The starting design is a 94-residue minibinder modelled against a Uma2 family endonuclease from Streptomyces. Its helices rest mainly on the target's N-terminal helix, while its first strand pairs with a target strand. Every structure and outcome here comes from computation rather than experiment.

Target: MDASVAAAFDAFDAAAPEGWRVELIEGKIHVVPPANGEHEEIVSEVTGQVRDHRKDYGRYTGLGLHVPGASDTGKVIPDLVIAPKGSFADDQRYHDPAPVVLVGEVTSESTAANDRGPKLRGYARAGIPCYLLIDREAGTVIVYSEPSEDRYTRAAEIEISKTVALPEPLGFDLDTSRF

Starting design: MIEIEFPDGGTIEIEIDPDDFKKYSSKGSEKGLKEYLEYILKELKRVFKEAAKKGLFSSEKEIKQVEEFLDHFEDFLEEFKGVDSFEDFLKLFR

The two are predicted to dock like this:
């Protein structure tokens, strides 16, 4: 990471008002205002379904991950992180993504391009087994899996309101009828 | 490069000048870091004003959100003036 960008990132991250997120994605600093209620209802529904099917997993919102970039390491705060309970029991803000089995993003107009491009590439580079993209602008849910280098080699796309299978280790069908 | 993204798809980008950072590095002090961060804030405000004049923001809500962030960052830097260590200062905001 360029030292000048790192200093700026740290300052923005520390200075951000409550609910704002500051991310570093492929060398660019993104300053993201708080999500609205509709966004949060979708996140809540997904966490609830994971809870119902796999109580052995933690469901994290607001948790930062170190995410590989093309030539640097980024810092991302996914809308949802799923990992075994206890994976992040410390006082750190950004974590090694190794225990993560799923990351989820709910798009907004301002974030959709990053969710479809740089973040997707970063999550694949990190080896995260599943990327759940709830693309509200497109009206679709996409489950990406089988990460290889900077891409996922498998994608299951459905219209919002249908069901979509989550790969192992989660291994259940996600119901998107309430999204 | 610093890119600010907003709910309506607007993006504000500023390029960090390596020569200005080198000035900070050669000073080797928190004063240099403060000057560097003040430069960043000044450039971000300038680019924000230009974007607003060009109609790149789709709503007054978005403009106010950016203004809120910039005001908060400015307040952060004002408080930094009274602290000797950037790392200790960051702990105040965690």
């Amino acid at each position: 990471m360029d030292a000048s960008v790192a200093a700026a990132f740290d300052a923005f991250d520390a200075a951000a008002p409550e609910g704002w997120r500051v991310e570093l994605i492929e060398g660019k600093i993104h300053v993201v205002p708080p999500a609205n209620g509709e966004h949060e209802e979708i996140v809540s529904e997904v966490t609830g379904q994971v809870r119902d099917h796999r109580k052995d997993y933690g469901r994290y919102t607001g948790l930062g991950l170190h995410v590989p970039g093309a030539s640097d390491t980024g810092k991302v705060i996914p809308d949802l992180v799923i990992a075994p309970k206890g994976s992040f029991a410390d006082d750190q803000r950004y974590h090694d993504p190794a225990p993560v089995v799923l990351v989820g993003e709910v798009t907004s107009e301002s974030t959709a391009a990053n969710d479809r491009g740089p973040k997707l590439r970063g999550y694949a580079r990190a080896g995260i087994p599943c990327y759940l993209l709830i693309d509200r602008e497109a009206g679709t849910v996409i489950v990406y899996s089988e990460p290889s280098e900077d891409r996922y080699t498998r994608a299951a796309e459905i219209e919002i309101s249908k069901t979509v299978a989550l790969p192992e280790p989660l291994g259940f069908d996600l119901d998107t009828s309430r999204f | 490069m610093i890119e600010i993204e907003f709910p309506d798809g607007g993006t504000i980008e500023i390029e960090i000048d390596p020569d200005d950072f080198k000035k900070y590095s050669s000073k080797g002090s928190e004063k240099g870091l403060k000057e560097y961060l003040e430069y960043i804030l000044k450039e971000l405000k300038r680019v924000f004003k230009e974007a607003a004049k060009k109609g790149l923001f789709s709503s007054e809500k978005e403009i106010k959100q950016v203004e809120e962030f910039l005001d908060h960052f400015e307040d952060f830097l004002e408080e930094f003036k009274g602290v000797d260590s950037f790392e200790d200062f960051l702990k105040l905001f965690r």

Binder I2, I40, L44, F69 and F73 surround target F12, and binder F76 lies over target A11, A14 and A15. Binder E3 makes a backbone hydrogen bond with target I29, and binder D8 sits near the similarly charged target E109. Each round applies swaps to the binder that ranks best so far, called the baseline.

## Round 1: L33M+F69L

L33M+F69L is predicted to roughly match the baseline, which is retained. In helix 2, M33 packs against target A7, which L33 only grazes. In helix 3, L69 keeps target P17 and W20 but gives up the phenylalanine's contacts with F12, A16 and V31. A gain at one site may offset a loss at the other.

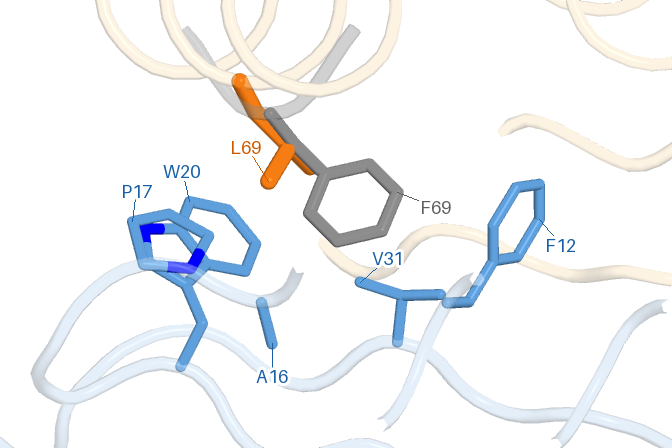
F69L beside target F12, A16, P17, W20 and V31, with the old side chain gray, the new one orange and target residues blue. These views use one predicted model apiece and draw its polar contacts as dashes; the description keeps to bonds found in a majority of the models.

## Round 2: I40L+F73R

With I40L+F73R, predicted binding falls sharply. Binder I40 originally touches target F12, and F73 covers target A11, F12 and A15; the variant cannot be placed reliably. Burying arginine's charge in this nonpolar patch is a plausible cause, although the leucine may contribute.

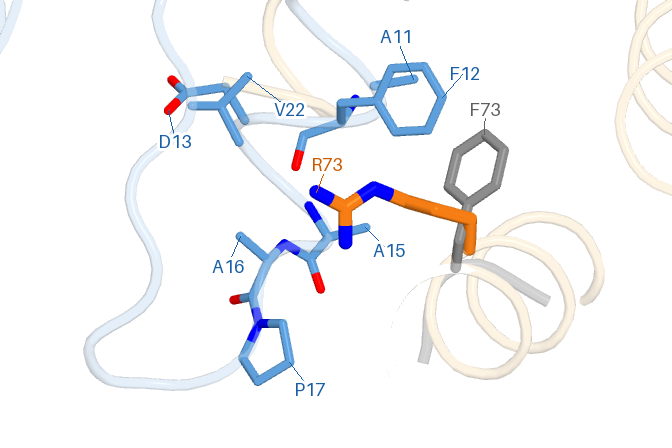
F73R laid onto the earlier pose, near target A11, F12 and A15.

## Round 3: F69W+F73W

Modelled affinity after F69W+F73W is greatly diminished. Both phenylalanines meet target F12 from helix 3, and no trustworthy binding arrangement emerges with tryptophans in their place. The larger rings preserve aromatic character but may crowd each other or the target.

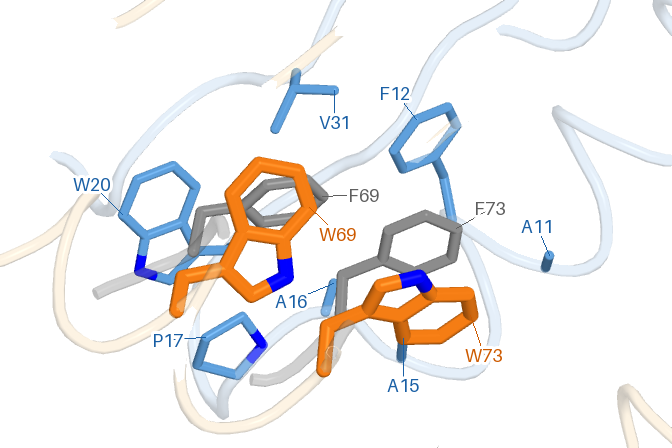
F69W+F73W laid onto the earlier pose, near target F12, A15, W20 and V31.

## Round 4: E5N+F73L

E5N+F73L is computed to reduce affinity. In strand 1, binder E5 hydrogen-bonds to target N114, whereas N5 makes a backbone bond with target V31. L73 still reaches target F12 and A15 but misses A11. Either the lost polar contact or the reduced coverage could be responsible.

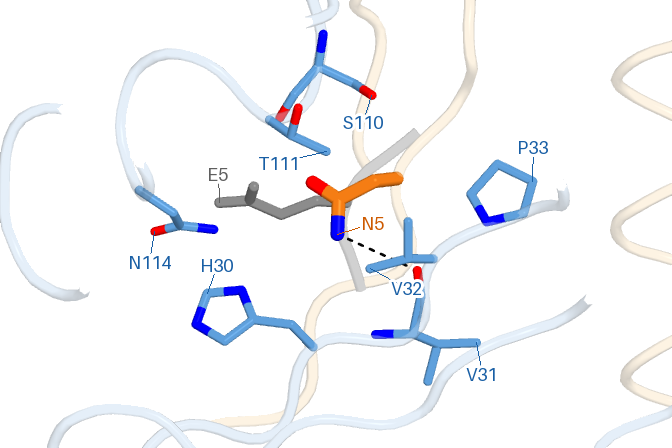
E5N with target H30, V31, S110 and N114.

## Round 5: E5V+Y36K

Carrying E5V+Y36K, the binder is expected to attach far less firmly, and its position becomes uncertain. Valine's side chain cannot reproduce the E5 hydrogen bond to target N114. Binder Y36, in helix 2, packs on target S4 and hydrogen-bonds to its backbone, a dual role that flexible lysine may fill poorly.

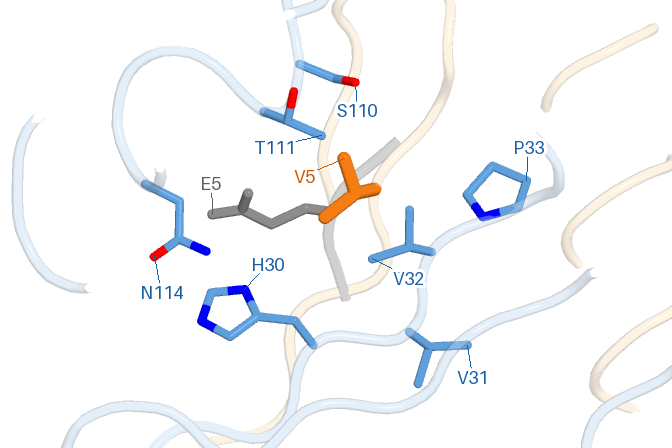
E5V with target H30, V31, S110 and N114.

## Round 6: E3Q+F76W

E3Q+F76W is predicted to underperform the baseline by a wide margin, with no dependable pose. Binder E3 rests against target H30 and pairs with I29 through backbone atoms that glutamine shares. Suspicion therefore leans toward W76, which may fit the target's alanine patch poorly, though neither swap is tested alone.

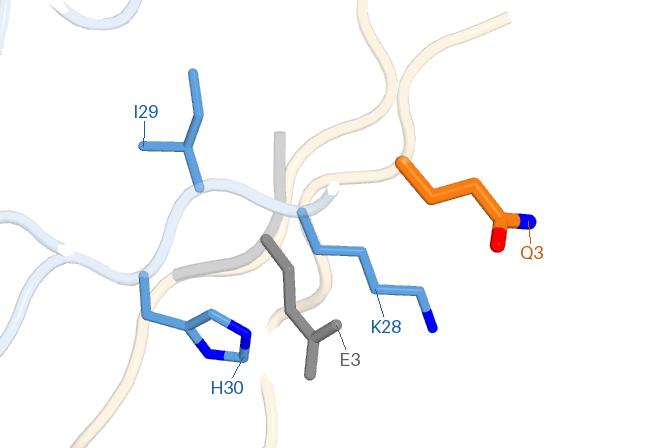
E3Q laid onto the earlier pose, beside target K28, I29 and H30.

## Round 7: H72A+D75N

With H72A+D75N, predicted binding goes up, and this variant becomes the baseline. Both positions lie in helix 3. A72 touches target P17 just as histidine does, and neither D75 nor N75 contacts the target steadily, so the contacts do not explain the gain. Alanine's preference for helices, or one less negative charge facing an acidic target, might help.

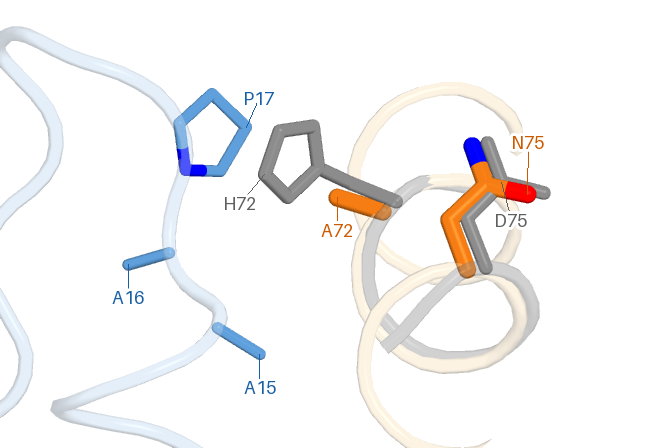
H72A+D75N near target A15, A16 and P17.

## Round 8: F21Y+A72Y

Modelled affinity after F21Y+A72Y is diminished relative to the new baseline. Y21, in helix 1, retains the contacts with target A3 and S4, and Y72 still meets target P17. The contacts leave the decline unexplained, but the added hydroxyl and added bulk reach no new partners.

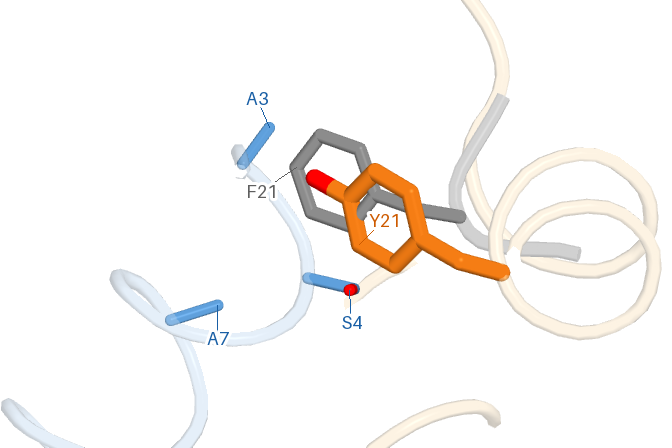
F21Y beside target A3, S4 and A7.

## Round 9: F6W+F69I

F6W+F69I is computed to reduce affinity severely, leaving the complex without a reliable pose. In the baseline, binder loop residue F6 touches target W20, as does F69, which also covers target F12, A16 and V31. Enlarging one neighbor of W20 while giving the other a smaller, β-branched side chain may spoil their joint fit.

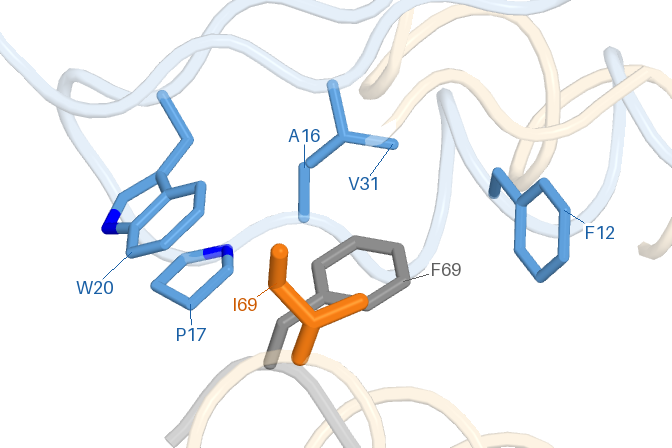
F69I laid onto the earlier pose, near target F12, A16, W20 and V31.

## Round 10: I2V+D8S

Carrying I2V+D8S, the binder is expected to attach far more firmly, and both swaps join the baseline. V2 relinquishes the isoleucine's contacts with target F12 and I29. In the following loop, where D8 only brushes target S110, S8 makes a backbone hydrogen bond to it and packs against target E109.

The pose also shifts. Binder I4 and E5 lose their contacts with the target strand, and strand 2 takes over: binder I12 pairs with target V31, and binder E13 rests on target H30. Binder T11 also hydrogen-bonds to target S110. Removing a charge near E109 and loosening strand 1 may together favor this arrangement, but their contributions cannot be separated.

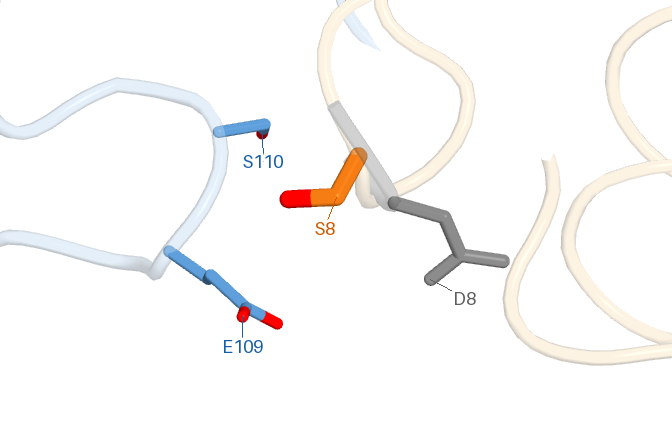
D8S beside target E109 and S110.

## Round 11: F6L+F69M

F6L+F69M is predicted to underperform the baseline. L6 grazes target S110, where F6 now has no steady contact, and M69 keeps the phenylalanine's partners while adding target P17. However, the binder moves, strand 1 re-engages, and the hydrogen bonds from binder S8, T11 and I12 disappear. Their loss probably outweighs the preserved packing.

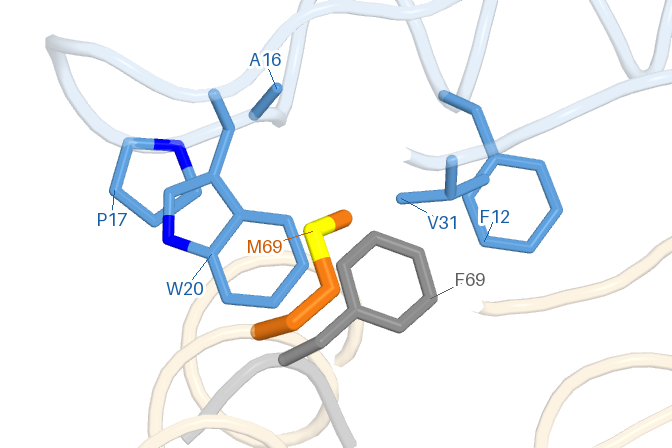
F69M among target F12, A16, P17, W20 and V31.

## Round 12: F73L+F76S

With F73L+F76S, predicted binding drops steeply. L73 keeps target F12 but trades A11 for A15, while small, polar S76 loses target A11 and A14 and retains only A15. The pose returns to strand 1 pairing. Broad nonpolar side chains seem useful here because the target's short alanines offer a shallow surface that the binder must cover.

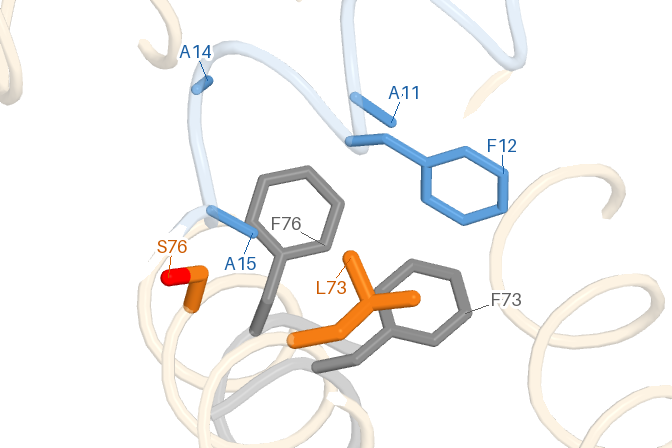
F73L+F76S against target A11, F12, A14 and A15.

## Round 13: T11Y+I12K

Modelled affinity after T11Y+I12K is diminished. The hydrogen bond from binder T11 to target S110 and the backbone pairing of binder I12 with target V31 both vanish, and neither replacement finds a steady partner. The binder shifts and pairs through strand 1. The original β-branched residues may help hold strand 2 in its extended, bound shape.

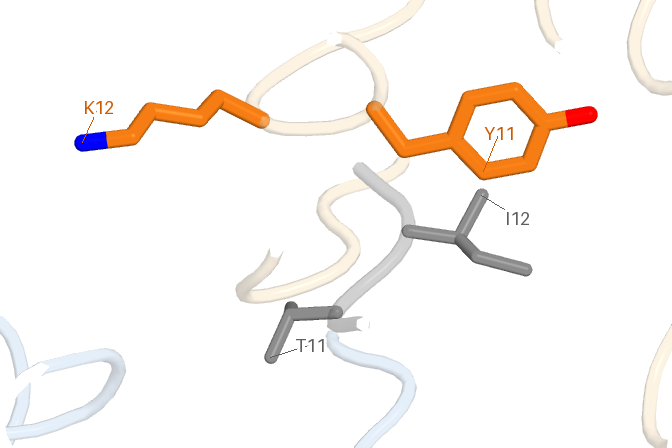
T11Y+I12K, with the old binder laid onto the new pose and no target residue close enough to draw.

## Round 14: T11S+K61R

T11S+K61R is computed to reduce affinity. Position 61, in helix 3, has no steady target contact with either side chain. S11 keeps a hydroxyl yet loses the bond to target S110, and the bonds from binder S8 and I12 go too. Threonine's methyl group may help organize this loop, although an indirect effect of R61 remains possible.

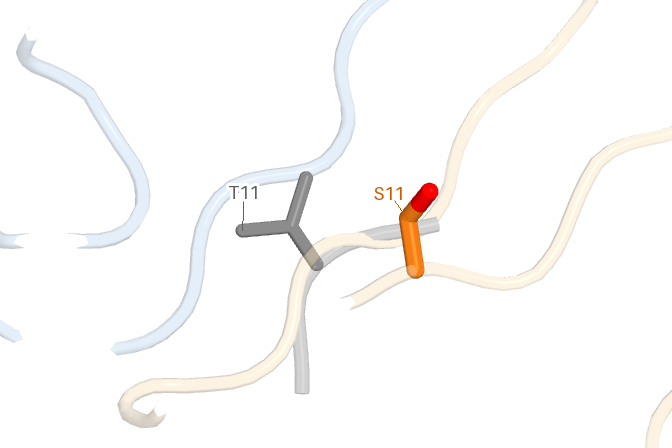
T11S, with the old binder laid onto the new pose and no target residue near enough to show.

## Round 15: L33F+L90G

Carrying L33F+L90G, the binder is expected to attach much less firmly. F33 packs on target A7 as leucine does, but G90, in helix 4, keeps only a trace of the contact with target D10. The pose again moves to strand 1 pairing. Glycine may destabilize its helix as well as removing packing, and the bulkier F33 could add strain.

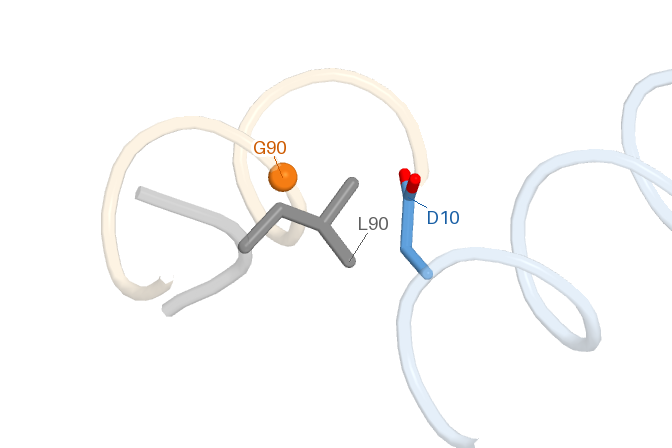
L90G near target D10, with the old binder laid onto the new pose.

## What the predictions favor

The best design is the round 10 variant, carrying I2V+D8S+H72A+D75N. It ranks far above the start, and its interface is predicted with confidence.

Final design: MVEIEFPSGGTIEIEIDPDDFKKYSSKGSEKGLKEYLEYILKELKRVFKEAAKKGLFSSEKEIKQVEEFLDAFENFLEEFKGVDSFEDFLKLFR

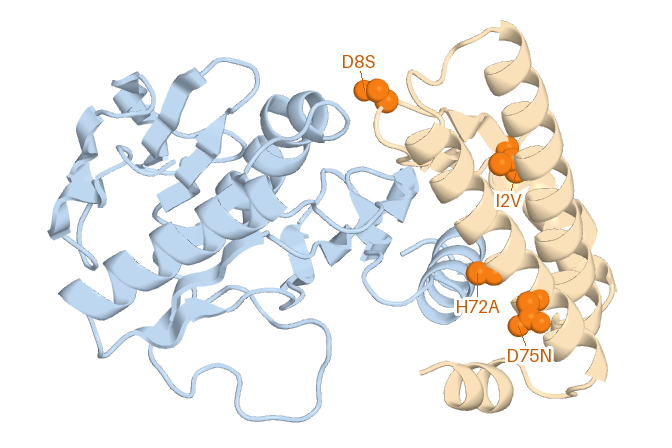
The final complex, with the target pale blue, the binder pale orange and side chains that differ from the start as orange spheres.

The predictions favor a close-fitting hydrophobic cover for the target's N-terminal helix. Binder I14, I40, L44, F69 and F73 enclose target F12, while F76 spans target A11, A14 and A15. Phenylalanine is the best-supported choice at 69, 73 and 76, although leucine at 69 is tolerated alongside L33M, and alanine suffices at 72. At target D10, binder F86 and L90 provide packing and R94 forms a salt bridge.

They also favor pairing through strand 2, with binder I12 and I14 bonded to the backbone of target V31 and I29. Small, uncharged serine at binder position 8 and threonine at 11 suit the target's E109 and S110 loop.

The choices to avoid appear to be an acidic residue near target E109, charge or tryptophan in the central phenylalanine cluster, very small residues at binder positions 76 and 90, and changes that unseat strand 2. Because every round pairs its swaps, these preferences for individual residues remain inferences.